# Mutating a nanobody against a Thalassococcus Hpt domain

A binder at this site had to satisfy two kinds of chemistry at once. Leucines and alanines at the end of a helix offered nonpolar surface and exposed backbone, while a neighbouring helix presented aspartates and an arginine close together. The target was an Hpt domain-containing protein from Thalassococcus, possibly one domain of it, and the binder was a nanobody (VHH). All structures and binding effects described here were computed rather than measured.

Target sequence: MMSGQSTLEEGLSRIRQSFVTRLSGYSVDLLAFLAAPSSIETVDSALFALHKISGSAATLGFSELGMQSKQAEEILREDLTKYAYPSDISVDAVRVVYLTSQEILDASA

Starting nanobody: EVQLVESGGGVVQPGGSLRLSCVASRITVGETLMAWYRQTPGNQRDWLATISQEGSLYYADSVKGRFTVSRDNAKNTVYLQMNSLRPEDTALYYCRDIINDYWGQGTLVTVSS

Residues are numbered sequentially along each chain, without an antibody numbering scheme. In the starting model, binder L33, W47, T50 and Y58 covered target L31 and the stretch from L34 to S38. Binder I98, I99 and D101 gathered around target R95, while framework R45 and W103 met target D88. Every mutation was made in the binder, and each variant was compared with its parent, the best design up to that point.

## T50G + I98R

T50G + I98R gave a large loss of predicted affinity. In the parent, T50 in CDR2 had hydrogen-bonded to the backbone of target A35, and I98 in CDR3 had rested against target L34. Glycine removed the hydroxyl, and arginine brought positive charge near target R95. Either could explain why no reliable pose emerged.

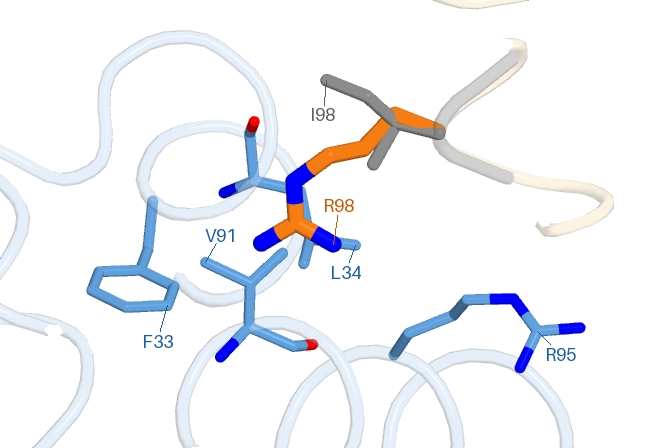
I98R overlaid on the parent's pose near target L34, V91 and R95, with the old side chain gray, the new one orange and target residues blue. In every panel, a dashed line is a polar contact in that particular model; only those that persist from model to model count as bonds in the text.

## Y58R + D101M

Carrying Y58R + D101M, the binder was probably much weaker than the parent. Y58 in CDR2 had covered target A35 and A36, and D101 in CDR3 had formed a salt bridge with target R95. The variant could not be placed with confidence, plausibly because it gave up both a flat ring and a complementary charge.

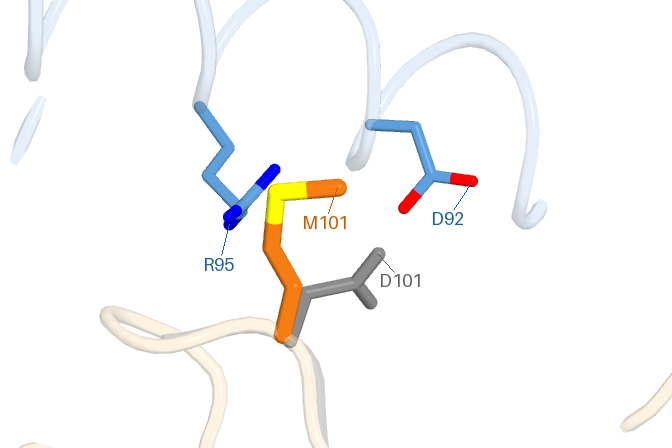
D101M overlaid on the parent's pose, with target D92 and R95.

## T50S + R96H

According to the prediction, the T50S + R96H variant bound better than the parent, and it became the new parent. Serine kept the hydrogen bond and packing at target A35. Position 96 in CDR3 stayed peripheral, grazing target R95 instead of D88 and V91. Elsewhere, binder Q44 gained a hydrogen bond to the target D88 backbone and W47 reached A35, while binder L33 lost target L31 and I99 lost its backbone bond to R95. Less positive charge near R95 may have helped, but neither mutation was tested alone.

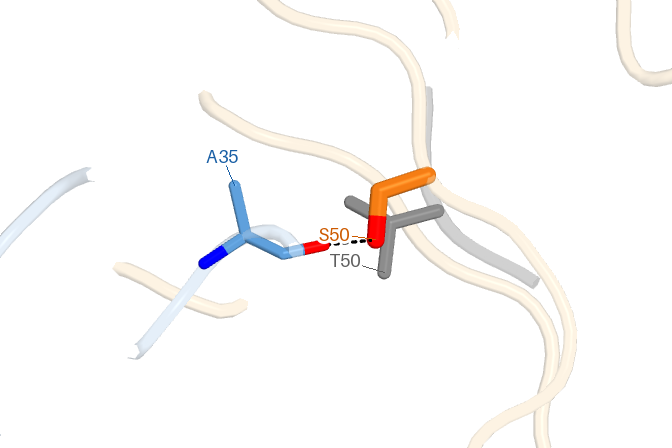
T50S beside target A35.

## S50H + Y58P

Predicted affinity fell sharply with S50H + Y58P, and the model found no dependable pose. Histidine put a ring where a small hydroxyl had reached the target A35 backbone. Proline withdrew the aromatic cover from target A35 and A36 and may also have distorted CDR2.

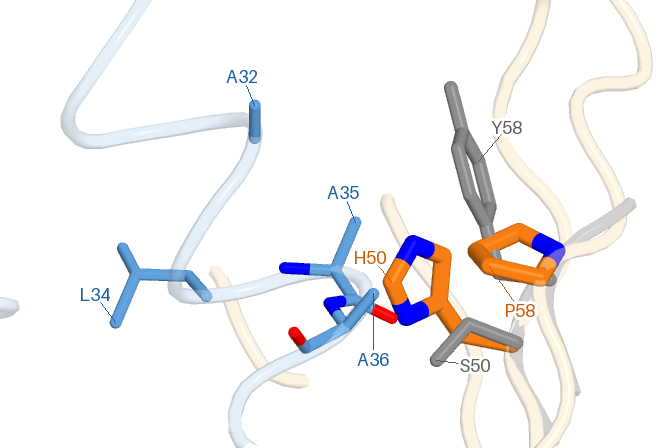
S50H + Y58P overlaid on the parent's pose, with target A32, L34, A35 and A36.

## H96E + I99F

With H96E + I99F, the binder was probably weaker than the parent. Glutamate only brushed target R95, as histidine had, and formed no salt bridge. Phenylalanine kept the packing on target Y98 and added L31, but binder Q44 lost its hydrogen bond to target D88. The larger ring may have shifted the binder, although the contacts did not settle the cause.

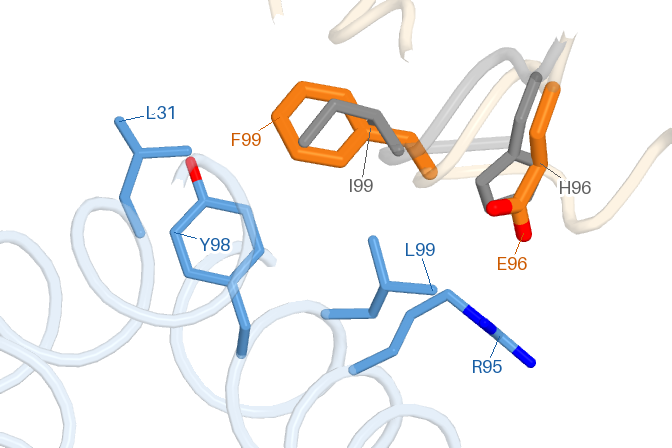
H96E + I99F with target L31, R95, Y98 and L99.

## L33F + S50R

The L33F + S50R variant was predicted to bind far worse than the parent. Binder L33 in CDR1 and S50 had both touched target A35, with the leucine also on L34. Enlarging both probably crowded this close approach, and no trustworthy complex was obtained.

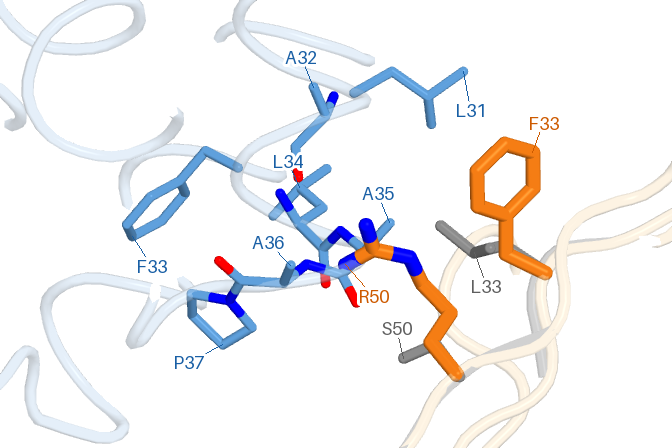
L33F + S50R overlaid on the parent's pose, along target L31 to P37.

## Y58L + D101T

Y58L + D101T brought a steep drop in predicted affinity and left the pose uncertain. Leucine remained hydrophobic but lacked the flat face that tyrosine had laid on target A35 and A36. Threonine remained polar but could not form a salt bridge with target R95.

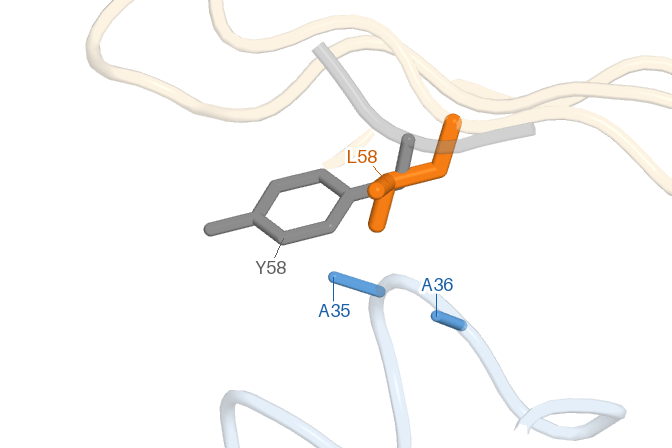
Y58L with target A35 and A36.

## I98L + D101K

Carrying I98L + D101K, the binder was expected to be much weaker than the parent, and it had no well-defined pose. Leucine only reshaped the side chain that had touched target L34. Lysine reversed the charge facing target R95, which made it the likelier cause, even though it might have paired with nearby target D92.

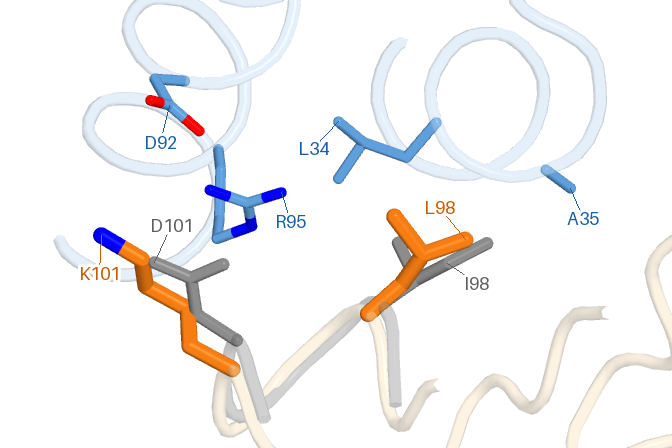
I98L + D101K with target L34, A35, D92 and R95.

## L33I + Y58F

According to the prediction, the L33I + Y58F variant bound worse than the parent. Phenylalanine preserved the packing on target A35 and A36, suggesting that the ring sufficed for those contacts. Isoleucine kept A35 but exchanged target L34 for L31, and binder I99 lost target Y98. The cost could have come from this repacking or from the missing tyrosine hydroxyl.

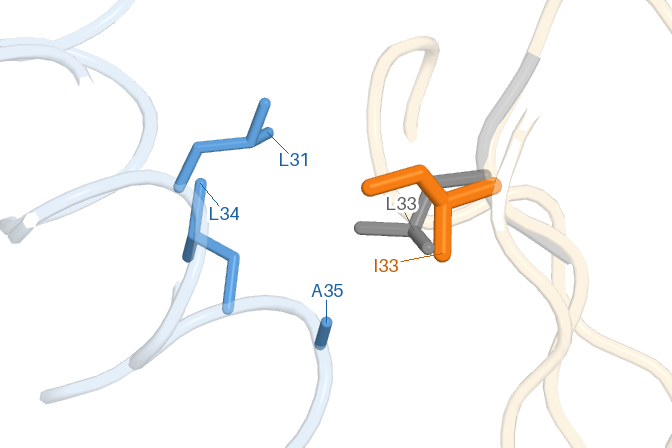
L33I with target L31, L34 and A35.

## L33F + H96P

L33F + H96P caused a large loss of predicted affinity. Phenylalanine settled on target L31, A32 and A35 but left L34, and binder Y58 lost target A35. Proline made no lasting target contact, where histidine had grazed R95. The bulkier ring may have displaced CDR2, or proline may have altered the CDR3 backbone.

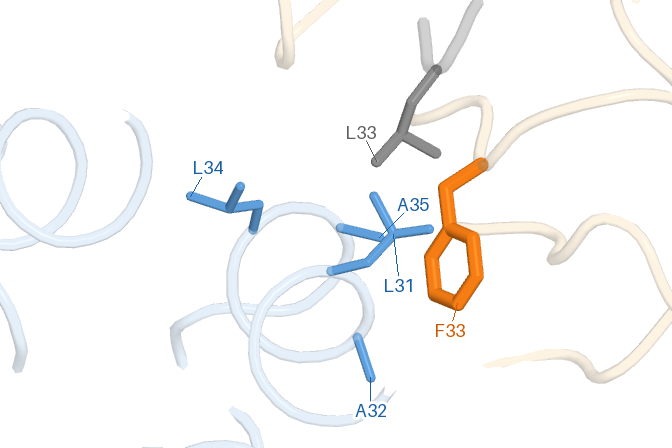
L33F with target L31, A32, L34 and A35.

## S50I + Y58I

With S50I + Y58I, the binder was probably far weaker than the parent. The hydroxyl that had bonded to target A35 and the ring over A35 and A36 both gave way to branched hydrocarbon. No convincing pose remained, suggesting that hydrophobicity alone did not satisfy this patch.

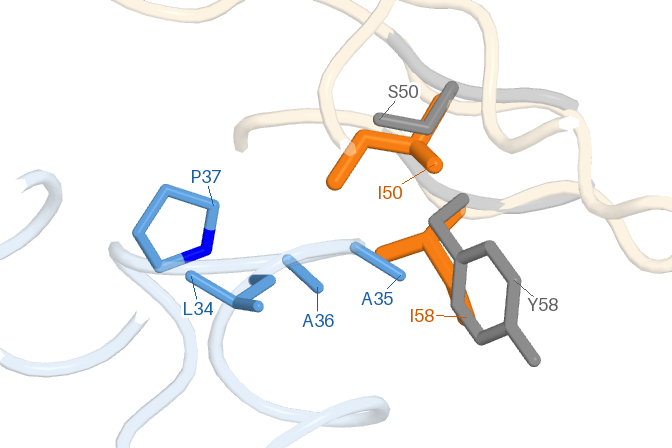
S50I + Y58I overlaid on the parent's pose, with target L34 to P37.

## S50T + I98S

The S50T + I98S variant was predicted to bind better than the parent and replaced it, retaining H96. Threonine, the original residue, kept the hydrogen bond and packing at target A35. S98 gave up the packing on target L34 but preserved the backbone hydrogen bond to R95, which needed no large side chain. Binder L33 and I99 both gained contact with target L31. A smaller residue 98 may have let its neighbours settle closer, though the restored threonine could also have contributed.

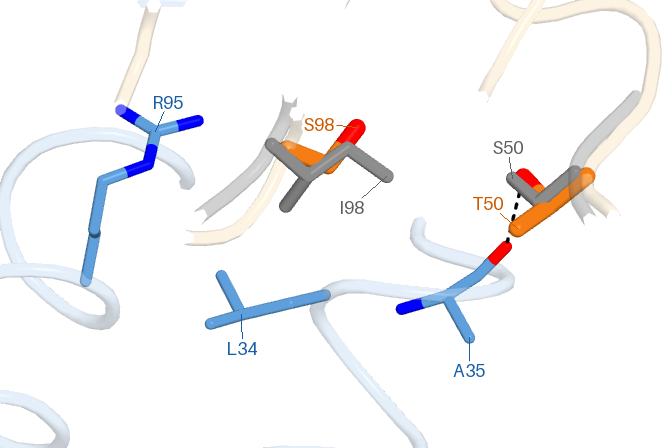
S50T + I98S with target L34, A35 and R95.

## Y58L + I99F

Predicted affinity dropped steeply with Y58L + I99F, and no reliable pose was found. The variant lost the ring over target A35 and A36 and enlarged the residue touching target L31. I99F had earlier been compatible with a pose, which cast more suspicion on Y58L, although the parent had since changed.

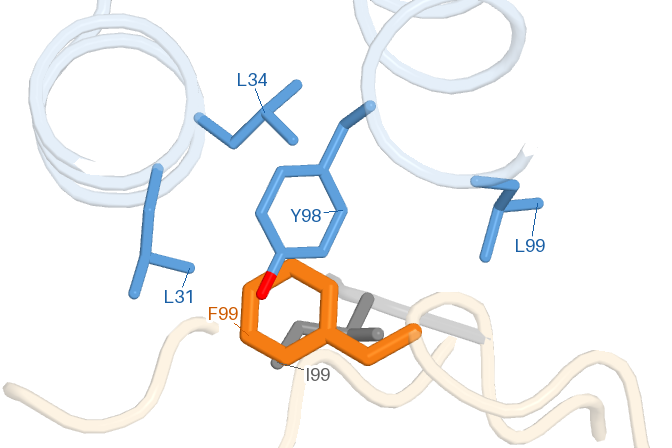
I99F with target L31, L34, Y98 and L99.

## T50W + Y58A

Carrying T50W + Y58A, the binder was probably much weaker than the parent. Tryptophan was likely too large for the spot where threonine had bonded to target A35, and alanine too small to cover A35 and A36. Moving the aromatic bulk between these positions left the complex unresolved.

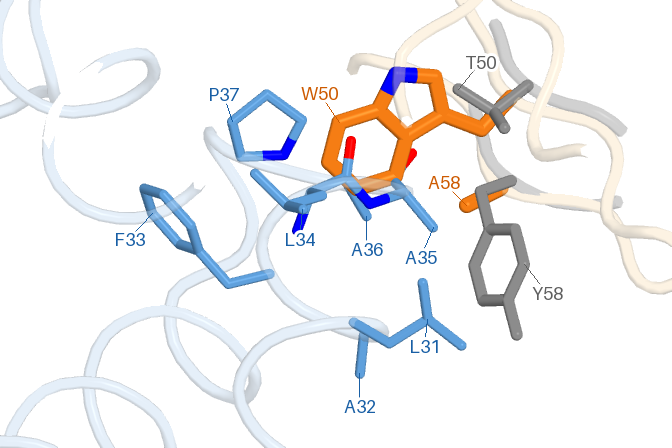
T50W + Y58A overlaid on the parent's pose, along target L31 to P37.

## I99T + D101T

According to the prediction, the I99T + D101T variant bound far worse than the parent. Threonine offered target L31 less nonpolar surface than isoleucine had, and offered target R95 no negative charge. The model could not place this variant dependably.

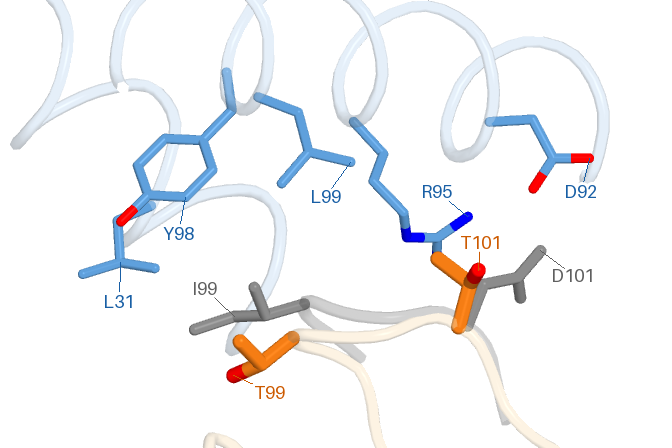
I99T + D101T overlaid on the parent's pose, with target L31, D92, R95, Y98 and L99.

## H96R + D101M

H96R + D101M gave a large loss of predicted affinity, with no credible pose. Arginine replaced a histidine that had only skimmed target R95, and methionine removed the salt bridge to it. Because the starting design had accommodated R96, the missing carboxylate was the more plausible cause.

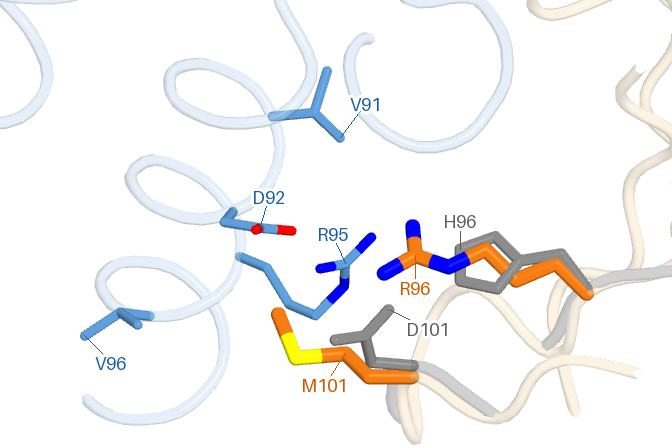
H96R + D101M overlaid on the parent's pose, with target V91, D92, R95 and V96.

## L33F + D101L

With L33F + D101L, the binder was expected to be far weaker than the parent, and its position on the target was uncertain. Phenylalanine enlarged a residue that had fitted against target L31, L34 and A35. Leucine relieved the like-charge approach to target D92, but at the price of the R95 salt bridge.

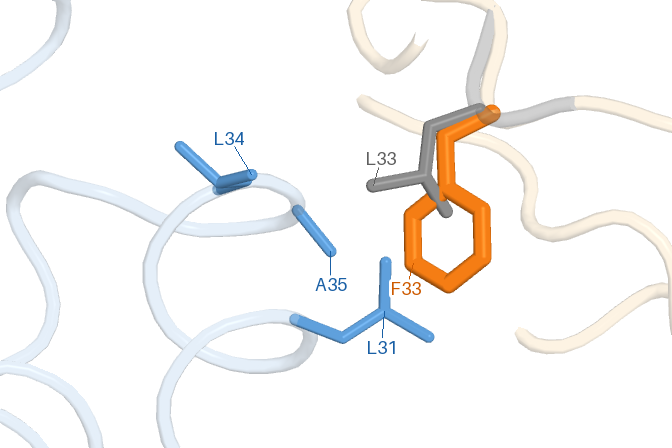
L33F overlaid on the parent's pose, with target L31, L34 and A35.

## The resulting design

The best design overall was the S50T + I98S variant. Since position 50 had returned to threonine, it differed from the start only by R96H + I98S. It was predicted to bind better than the starting nanobody, with a confidently modelled interface.

Final sequence: EVQLVESGGGVVQPGGSLRLSCVASRITVGETLMAWYRQTPGNQRDWLATISQEGSLYYADSVKGRFTVSRDNAKNTVYLQMNSLRPEDTALYYCHDSINDYWGQGTLVTVSS

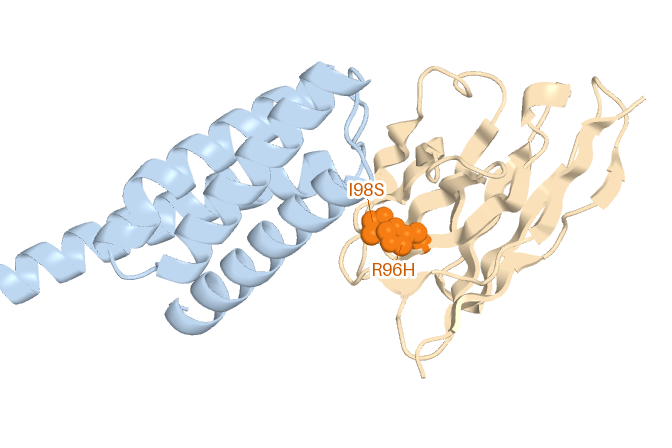
The final complex, with the target pale blue, the binder pale orange and side chains that differ from the start as orange spheres.

## What the predictions favored at this site

The modelled interface rested on target A35 and R95. Around A35, the predictions favored a small hydroxyl residue, serine or threonine, at binder position 50, together with tyrosine at 58 and leucine at 33. Binder W47 and Q44, never mutated, added packing on target A35 to P37 and a hydrogen bond to the D88 backbone. Around R95, they favored aspartate at binder 101 despite its proximity to target D92. The best design also had histidine at 96, serine at 98, whose backbone bonded to R95, and isoleucine at 99 against target L31.

The changes to avoid were glycine or bulky residues at binder 50, nonaromatic residues at 58, phenylalanine at 33 or 99, and loss of the negative charge at 101. Because mutations always came in pairs, these preferences were inferred mainly from recurring patterns. Overall, the predictions favored a close fit, a well-placed hydroxyl and a salt bridge over added hydrophobic bulk.